# Design review: a minibinder against a STAS/SEC14 domain-containing protein

The target is a STAS/SEC14 domain-containing protein from Comamonadaceae.

Target sequence: MTASLHFTHGPSFSVVEVTALAFLEDAEPALLEIAQRTRETGTRRLLINLVDVVGTFGPEQHHAIGLMAYRHLSHLEKVASLVPPDKLTRVSEAAARSQGMELRVFTQLMDALDWLVK

Starting binder sequence: QRRREEEEALDQVLERFEKFIKNNGTNDEEVVEELREIFASASYLSTSFFIVLFDYMRKYFKDDRMQEILKEILQEYLEARKKNQ

This is the structural model for those sequences.
């Protein structure tokens, strides 16, 4: 099963809605598509909306996802991930940030938007 | 097809908003009413549509109070959408 992505582009940031992401093997193809689309549109800041994601990942998988995000999305100056409160972890955020990437994870949409527009 | 419909809706809403602001933009109460009508008219569209609409509209306001009102309107409609699922 592959992730479903829906992109919408604004003047300050773009939004990608991610659904059907259930397995780690789906994460890198999704990140590659996001990277391609953000390069094509010249996007510099991105909200990744994961509120409807059903998959659950362990700490090692989140660490790998954080490094994948750095590898594929480091051309972006800010990346906000919006997750449900019950899926909040700092592991992927810490992994990406350890490489110098401006990536933050949020559970509140308004906090993510406030950060993206600074 | 859905993406095209949302792009057309976004263009129409922004055109409506820009014309309203040019003609009436000094009256905060009228602006707030127009914002609520615009969000209500687009209520069937995706979550991403509203978030991007917010990004376009906030650039017209220099006043922190009006930007906070825009955020409140966005939050209201997003919460209402989830309850209507």
């Amino acid at each position: 099963m592959t992730a479903s992505l829906h992109f919408t582009h604004g003047p300050s940031f773009s939004v990608v809605e991610v659904t059907a992401l259930a397995f780690l093997e789906d994460a890198e193809p999704a990140l590659l598509e996001i990277a391609q689309r953000t390069r094509e549109t010249g996007t510099r800041r991105l909200l990744i909306n994961l509120v409807d994601v059903v998959g659950t990942f362990g700490p090692e998988q989140h660490h790998a996802i954080g490094l994948m995000a750095y590898r594929h999305l480091s051309h972006l100056e800010k990346v906000a991930s919006l997750v449900p409160p019950d899926k909040l972890t700092r592991v992927s955020e810490a992994a990406a940030r350890s490489q110098g990437m401006e990536l933050r994870v949020f559970t509140q949409l308004m906090d993510a938007l406030d950060w993206l527009v600074k | 097809q859905r993406r095209r419909e949302e792009e057309e809706a976004l263009d129409q809403v922004l055109e409506r908003f820009e014309k309203f602001i040019k003609n009436n933009g000094t009256n905060d109460e009228e602006v707030v009413e127009e914002l609520r009508e615009i969000f209500a008219s687009a209520s069937y569209l995706s979550t991403s549509f509203f978030i991007v609409l917010f990004d376009y509209m906030r650039k017209y306001f220099k006043d922190d109070r009006m930007q906070e009102i825009l955020k409140e309107i966005l939050q209201e409609y997003l919460e209402a959408r989830k309850k209507n699922q």

All structures and binding effects described here are computed predictions, and none has been measured.

## Helix 3 on the target's strands and G10–F13 loop

The first mutant, R3I/S48L/V52I, seems to diminish predicted affinity. Binder S48 hydrogen bonds to target E17, whereas L48 trades that bonding for packing that extends to T8. Binder I52 loses the valine's contact with target H9, and the unchanged I51 slips off target V15 and L47, so the added bulk may displace helix 3. On helix 1, I3 removes a positive charge near target R37 and meets H6. The starting design remains the parent sequence, the best so far and the base for new substitutions.

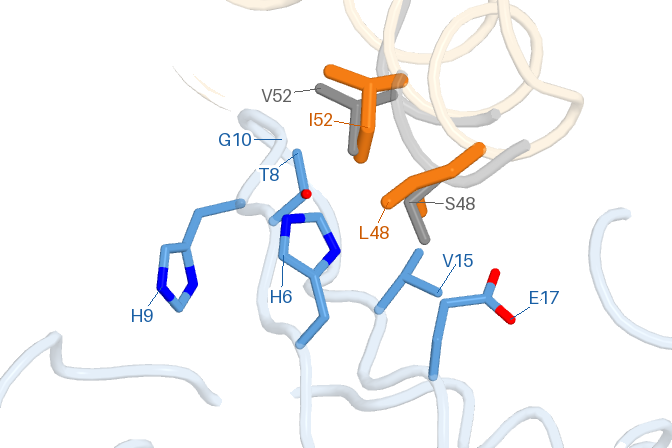
S48L and V52I beside target T8, H9, G10, V15 and E17, with old side chains gray, new ones orange and target residues blue. In every panel, a dashed line is a polar contact in that particular model; some don't hold up in repeat predictions, and the text doesn't count them.

R3L/E6Q/D55E/K59R on the binder: predicted binding is down against the parent sequence. Binder L3 and Q6 engage target H6, E55 keeps the aspartate's hydrogen bonds to target S12 and F13, and R59 keeps the lysine's contacts. Binder R58 leaves target S12 for D114 and the L113 backbone. These reasonable-looking contacts do not explain the decline.

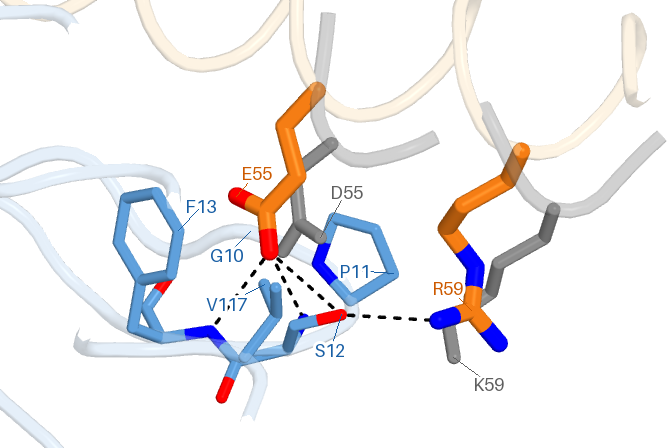
D55E and K59R beside target G10, P11, S12 and F13.

In simulations of the complex, the I51K/D55K/R58K/K82V mutant binds far less favorably than the parent sequence, and it finds no reliable placement. Binder I51 normally sits among target F13, V15, L47, L109 and L113, where burying a lysine is probably costly. D55K also removes a carboxylate that accepts hydrogen bonds from the target's loop backbone.

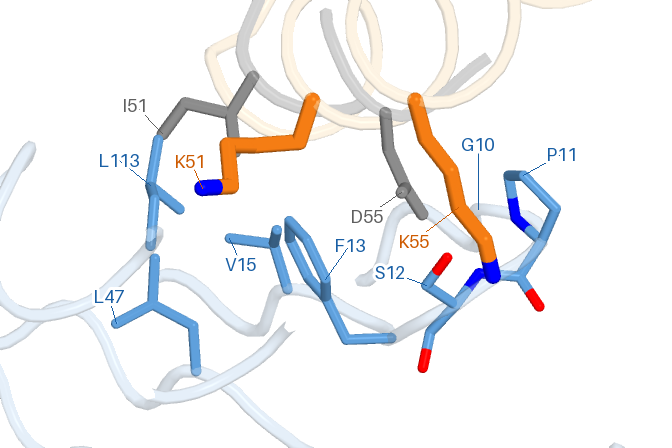
I51K and D55K laid onto the parent pose, near target S12, F13, V15, L47 and L113.

In the I51K/Y56Q/K71N mutant, the binder's modelled hold on the target is much weaker, and its position is uncertain. Lysine again replaces the central isoleucine. The binder also gives up the Y56 ring against target G10 and P11 and the K71 salt bridge to target D114, so the blame may be shared.

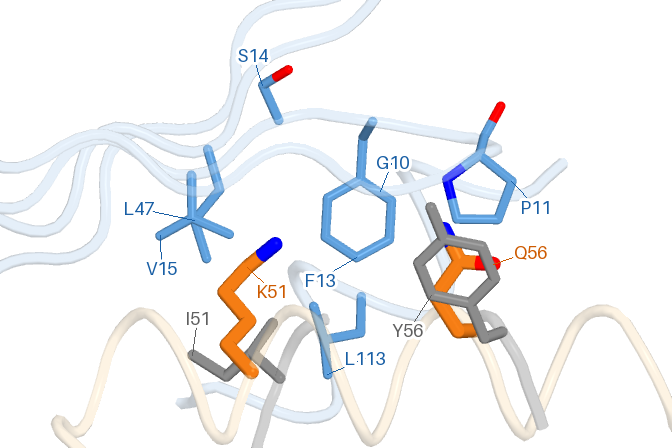
I51K and Y56Q overlaid on the parent pose, with target G10, P11, F13, V15 and L113.

Predicted binding with S48A/F49Q/F54Y improves. Binder A48 lacks the serine's side-chain hydrogen bond to target E17, but retains the backbone bond and the packing against V15 and E17. Binder Q49 grazes target T8, where F49 had no lasting contact, and Y54 rests on target L113 as F54 did. The serine hydroxyl appears dispensable, though the contacts reveal no clear source for the gain. This mutant becomes the parent sequence.

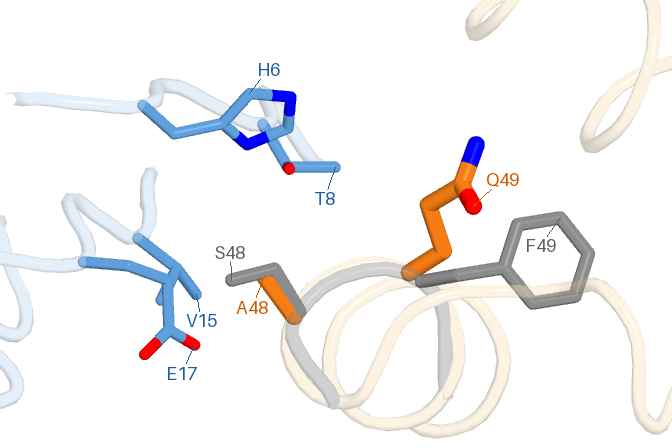
S48A and F49Q beside target H6, T8, V15 and E17.

## The hydrophobic patch and the strand surface around target V15

R3N/I51G/D55E seems to diminish computed affinity sharply, leaving no dependable model of the complex. Glycine strips away the side chain that covers target F13, V15, L109 and L113, and it may also loosen helix 3. That is a plausible main cause, although the other substitutions could contribute.

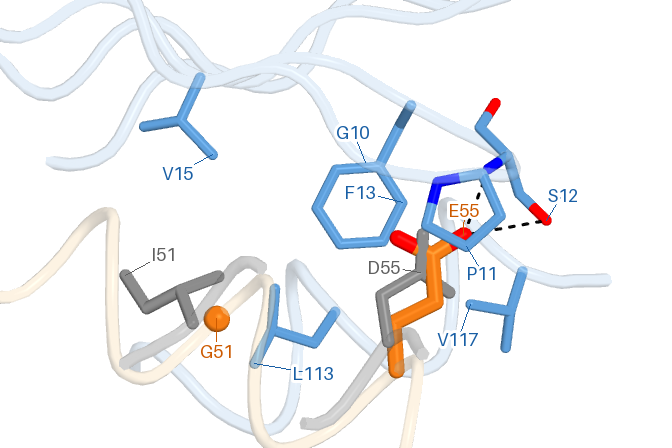
D55E and I51G near target P11, S12, F13, V15 and L113.

Q1I/R3E/I51N/Y56R on the binder sends predicted binding far below that of the parent sequence. No clear docking emerges. Binder N51 is close to isoleucine in size but offers a polar amide to a nonpolar patch, and R56 replaces the ring on target P11. Any benefit from an acidic E3 near target R37 is evidently not enough.

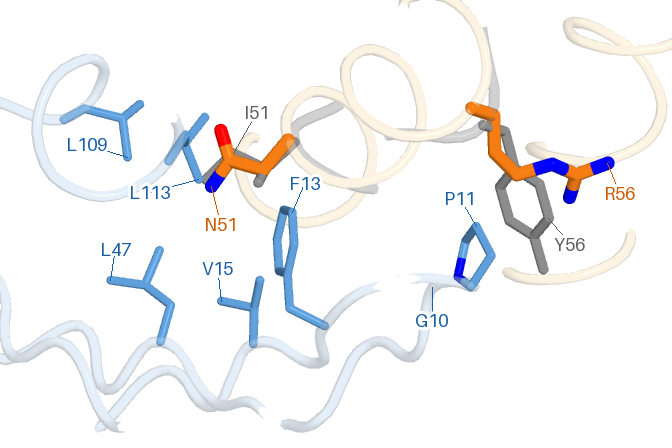
I51N and Y56R near target P11, F13, V15, L109 and L113.

When simulated with the target, the E6Y/A48L/K71F/L74M mutant binds much less favorably than the parent sequence. Binder L48 spreads onto target H6 and T8, while I51 loses target V15 and V52 loses G10, again suggesting a shifted helix. Binder Y6 exchanges a hydrogen bond to target H6 for packing, and F71 cannot form the salt bridge to target D114. Binder M74 stays on target M110.

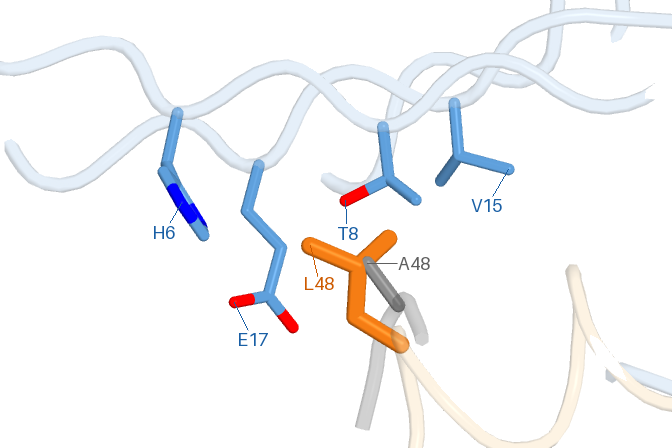
A48L beside target H6, T8, V15 and E17.

In the R3Y/V52Y/Y54I mutant, the binder's predicted grip is far weaker, with no trustworthy pose. Binder V52 lies close against target T8, H9 and G10, where a tyrosine may not fit. Y54I simultaneously removes the aromatic ring that meets target L113.

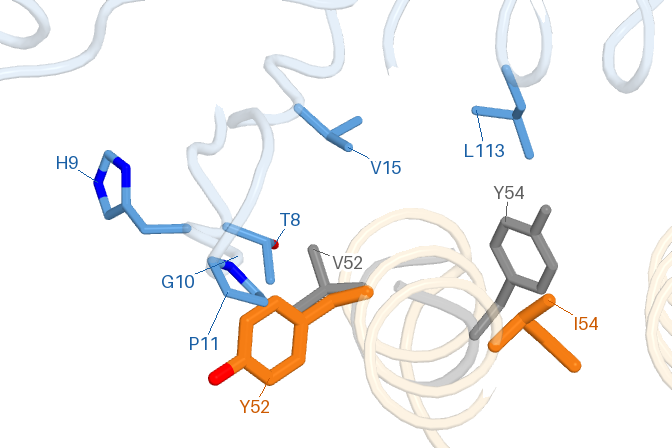
V52Y and Y54I placed on the parent pose, with target T8, H9, G10 and L113.

Computed binding with Q1V/E6A/A48P/R58P worsens greatly. Binder P48 still touches target V15 and E17, but proline has no backbone NH to donate to E17. Binder P58 abandons target S12 and V117, its neighbor K59 lets go of the target loop, and A6 loses the bond to target H6. A proline at 58 probably distorts helix 3 as well.

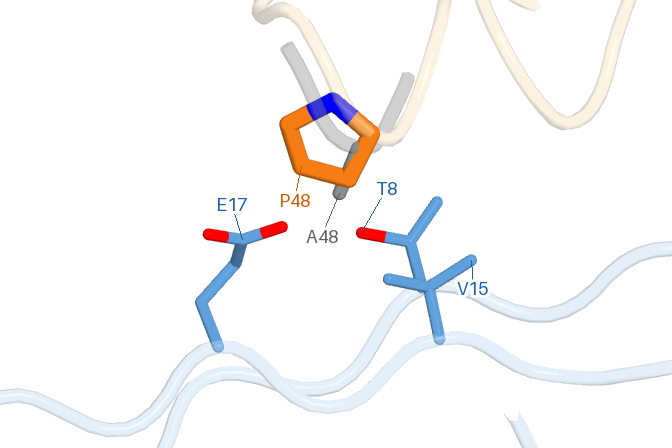
A48P beside target T8, V15 and E17.

A48F/Y56F/L74E seems to cut predicted affinity severely, and the binding geometry is unresolved. Binder F48 puts a large ring where alanine fits against target V15 and E17, while E74 puts a charge where leucine covers target M110. Either could be disruptive, and the effect of losing the Y56 hydroxyl cannot be separated from theirs.

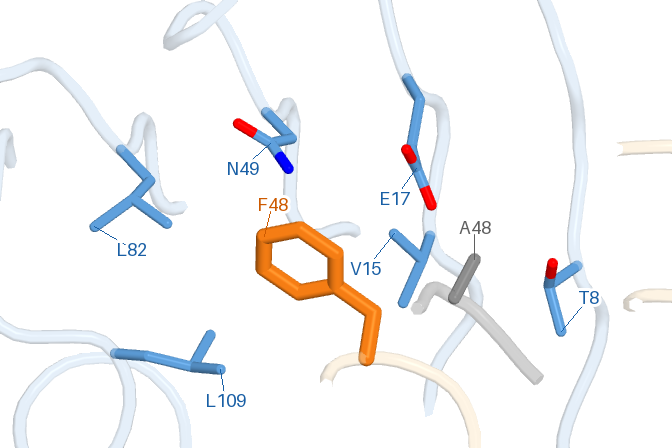
A48F among target T8, V15, E17, N49, L82 and L109.

## The target's P11 loop and M110 helix

D55H/Y56H/K59E/Q75D on the binder: modelled binding is far down against the parent sequence, without a settled pose. Binder D55, Y56 and K59 all lie against target P11, and D55 and K59 hydrogen bond to S12, so the loop-facing surface changes wholesale. Binder D75 also brings an acid to target M110, where nearby D114 might repel it.

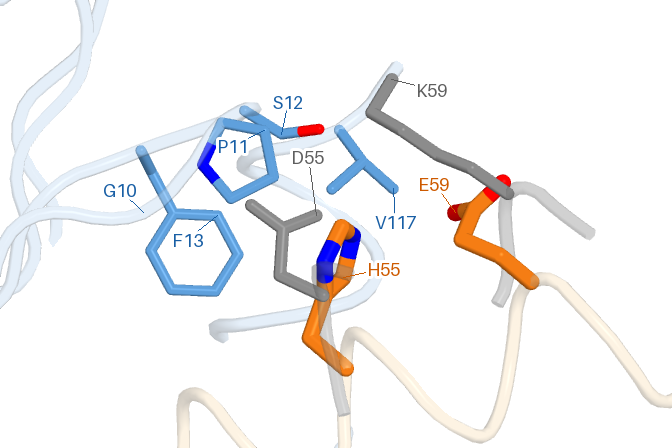
D55H and K59E near target G10, P11, S12 and F13.

In the simulated complex, the V52A/R58K/L74I mutant binds far less favorably than the parent sequence. Binder A52 only brushes target T8, H9 and G10, and K58 scarcely reaches target S12 and V117, which arginine engages by hydrogen bonding and packing, respectively. Binder I74 still meets target M110. The substitutions look conservative, but together they appear to leave helix 3 underpacked.

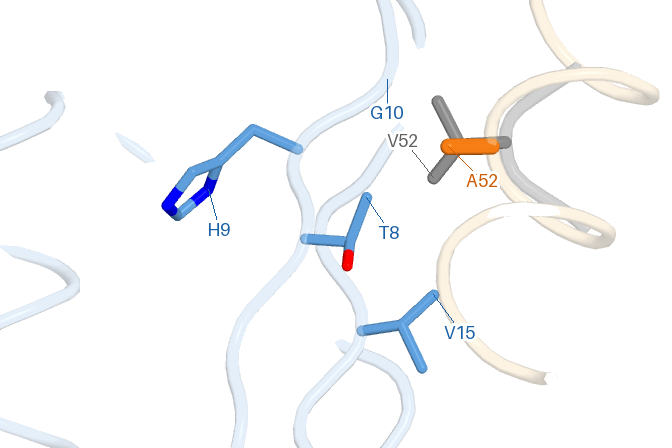
V52A beside target T8, H9, G10 and V15.

In the A48L/V52I/D55L/Y56L mutant, the expected hold on the target is much weaker, and the binder cannot be placed with confidence. It repeats the enlargements at 48 and 52 from the first mutant, which may crowd the target's strands. It also removes the D55 hydrogen bonds to target S12 and the Y56 ring on target P11. No individual substitution can be judged from this.

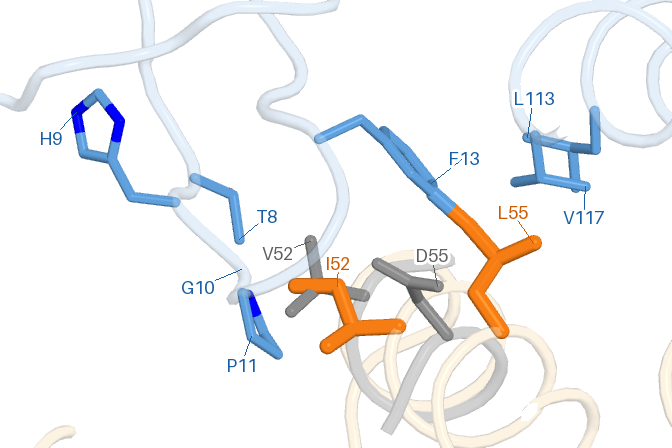
D55L and V52I near target T8, H9, G10, P11 and F13.

Predicted binding with A48E/Y54I/D55E/L78M worsens markedly, and no convincing arrangement is found. Binder E48 would face target E17, adding like charge as well as bulk. The mutant also loses the ring on target L113 and lengthens the acid at target S12. Binder L78 has only a marginal contact with target L109 to lose.

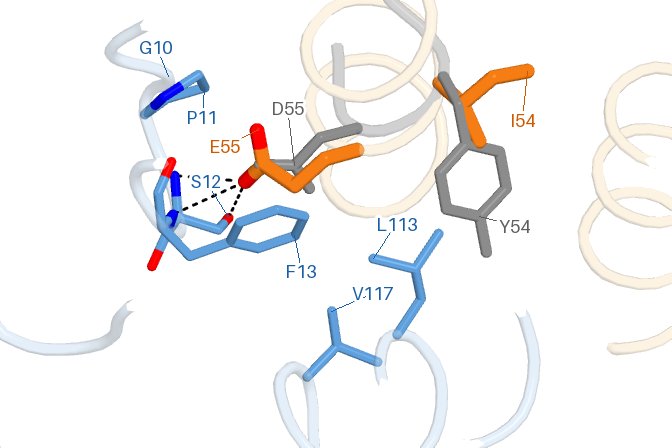
D55E and Y54I near target P11, S12, F13, L113 and V117.

L10K/D55L/K71R/L74F seems to enhance predicted affinity. Binder L55 gives up the hydrogen bonds to target S12 but still lies against P11 and F13, nonpolar partners that suit leucine. On helix 4, F74 reaches target L113 as well as M110, and R71 keeps the salt bridge to target D114 while adding packing there. Binder Y54 shifts from target L113 to M110, L78 settles on target L109, and K10 makes no stable contact.

Fuller coverage of the target helix may explain the gain, though no substitution is tested alone. Since D55L also appears in a much weaker mutant, its companions clearly matter. This mutant becomes the parent sequence.

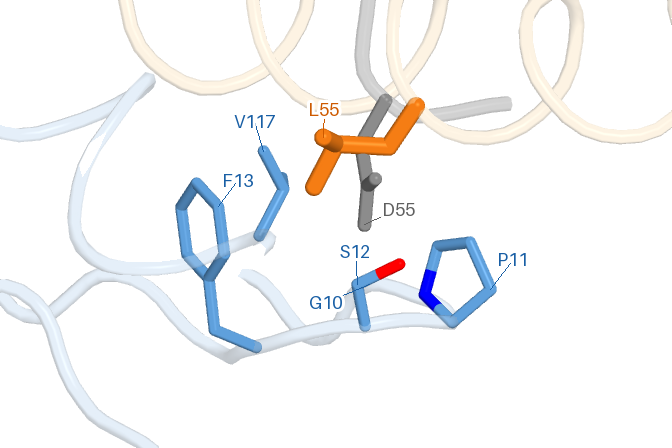
D55L beside target G10, P11, S12, F13 and V117.

R3K/L55K/R71Y/Q75M on the binder takes computed binding far below the new parent sequence, and the pose becomes unreliable. Binder K55 brings a charge to target P11 and F13, and Y71 cannot keep the salt bridge to target D114. Both are plausible causes, as earlier mutants with lysine at 55 or an uncharged residue at 71 also fare badly.

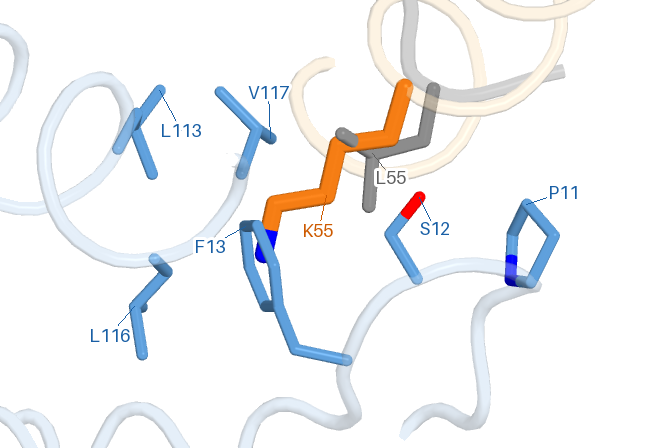
L55K laid onto the parent pose, with target P11, S12, F13, L113 and V117.

In simulations with the target, the I51F/Y54T/L78W mutant binds much less favorably than the parent sequence and has no well-defined position. Binder F51 is hydrophobic but may be too large for the space between target F13, L109 and L113. Binder W78 adds further bulk near target L109, while T54 removes the ring on target M110. The parent sequence is retained.

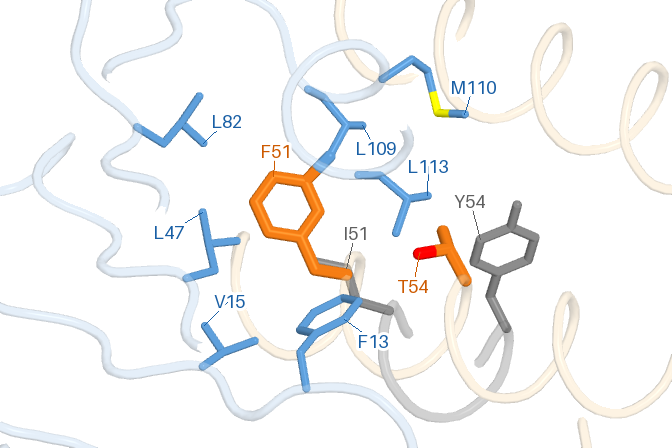
I51F and Y54T among target F13, V15, L47, L109, M110 and L113.

## The whole interface

The best design carries L10K/S48A/F49Q/F54Y/D55L/K71R/L74F. It is predicted to bind far better than the starting design, with a confidently modelled interface.

Final binder sequence: QRRREEEEAKDQVLERFEKFIKNNGTNDEEVVEELREIFASASYLSTAQFIVLYLYMRKYFKDDRMQEILREIFQEYLEARKKNQ

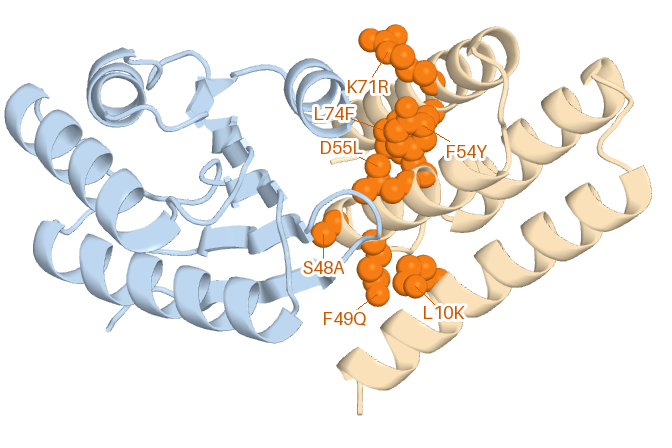
The final complex, with the target pale blue, the binder pale orange and side chains that differ from the start as orange spheres.

The predictions favor a closely fitted, mostly nonpolar face on binder helices 3 and 4, although each preference is inferred from substitutions made in groups. Helix 3 does best with a small A48 against target T8 and V15, an aliphatic I51 among target F13, L109 and L113, and a compact V52 along target T8 to G10. Binder L55 covers target P11 and F13, with Y56 and K59 also on P11 and a long R58 reaching target V117. Hydrogen bonds to target S12 appear optional.

Against the target helix, the predictions favor aromatic binder residues at 54 and 74 around target M110, supported by Q75, with L78 on target L109. Binder position 71 does best with a positive side chain paired to target D114.

They disfavor bulk or an acid at binder position 48, glycine, polar or aromatic residues at 51, and either a larger or a smaller side chain at 52. Lysine at 55, loss of the charge at 71 and proline in helix 3 likewise occur only in mutants predicted to bind much more weakly.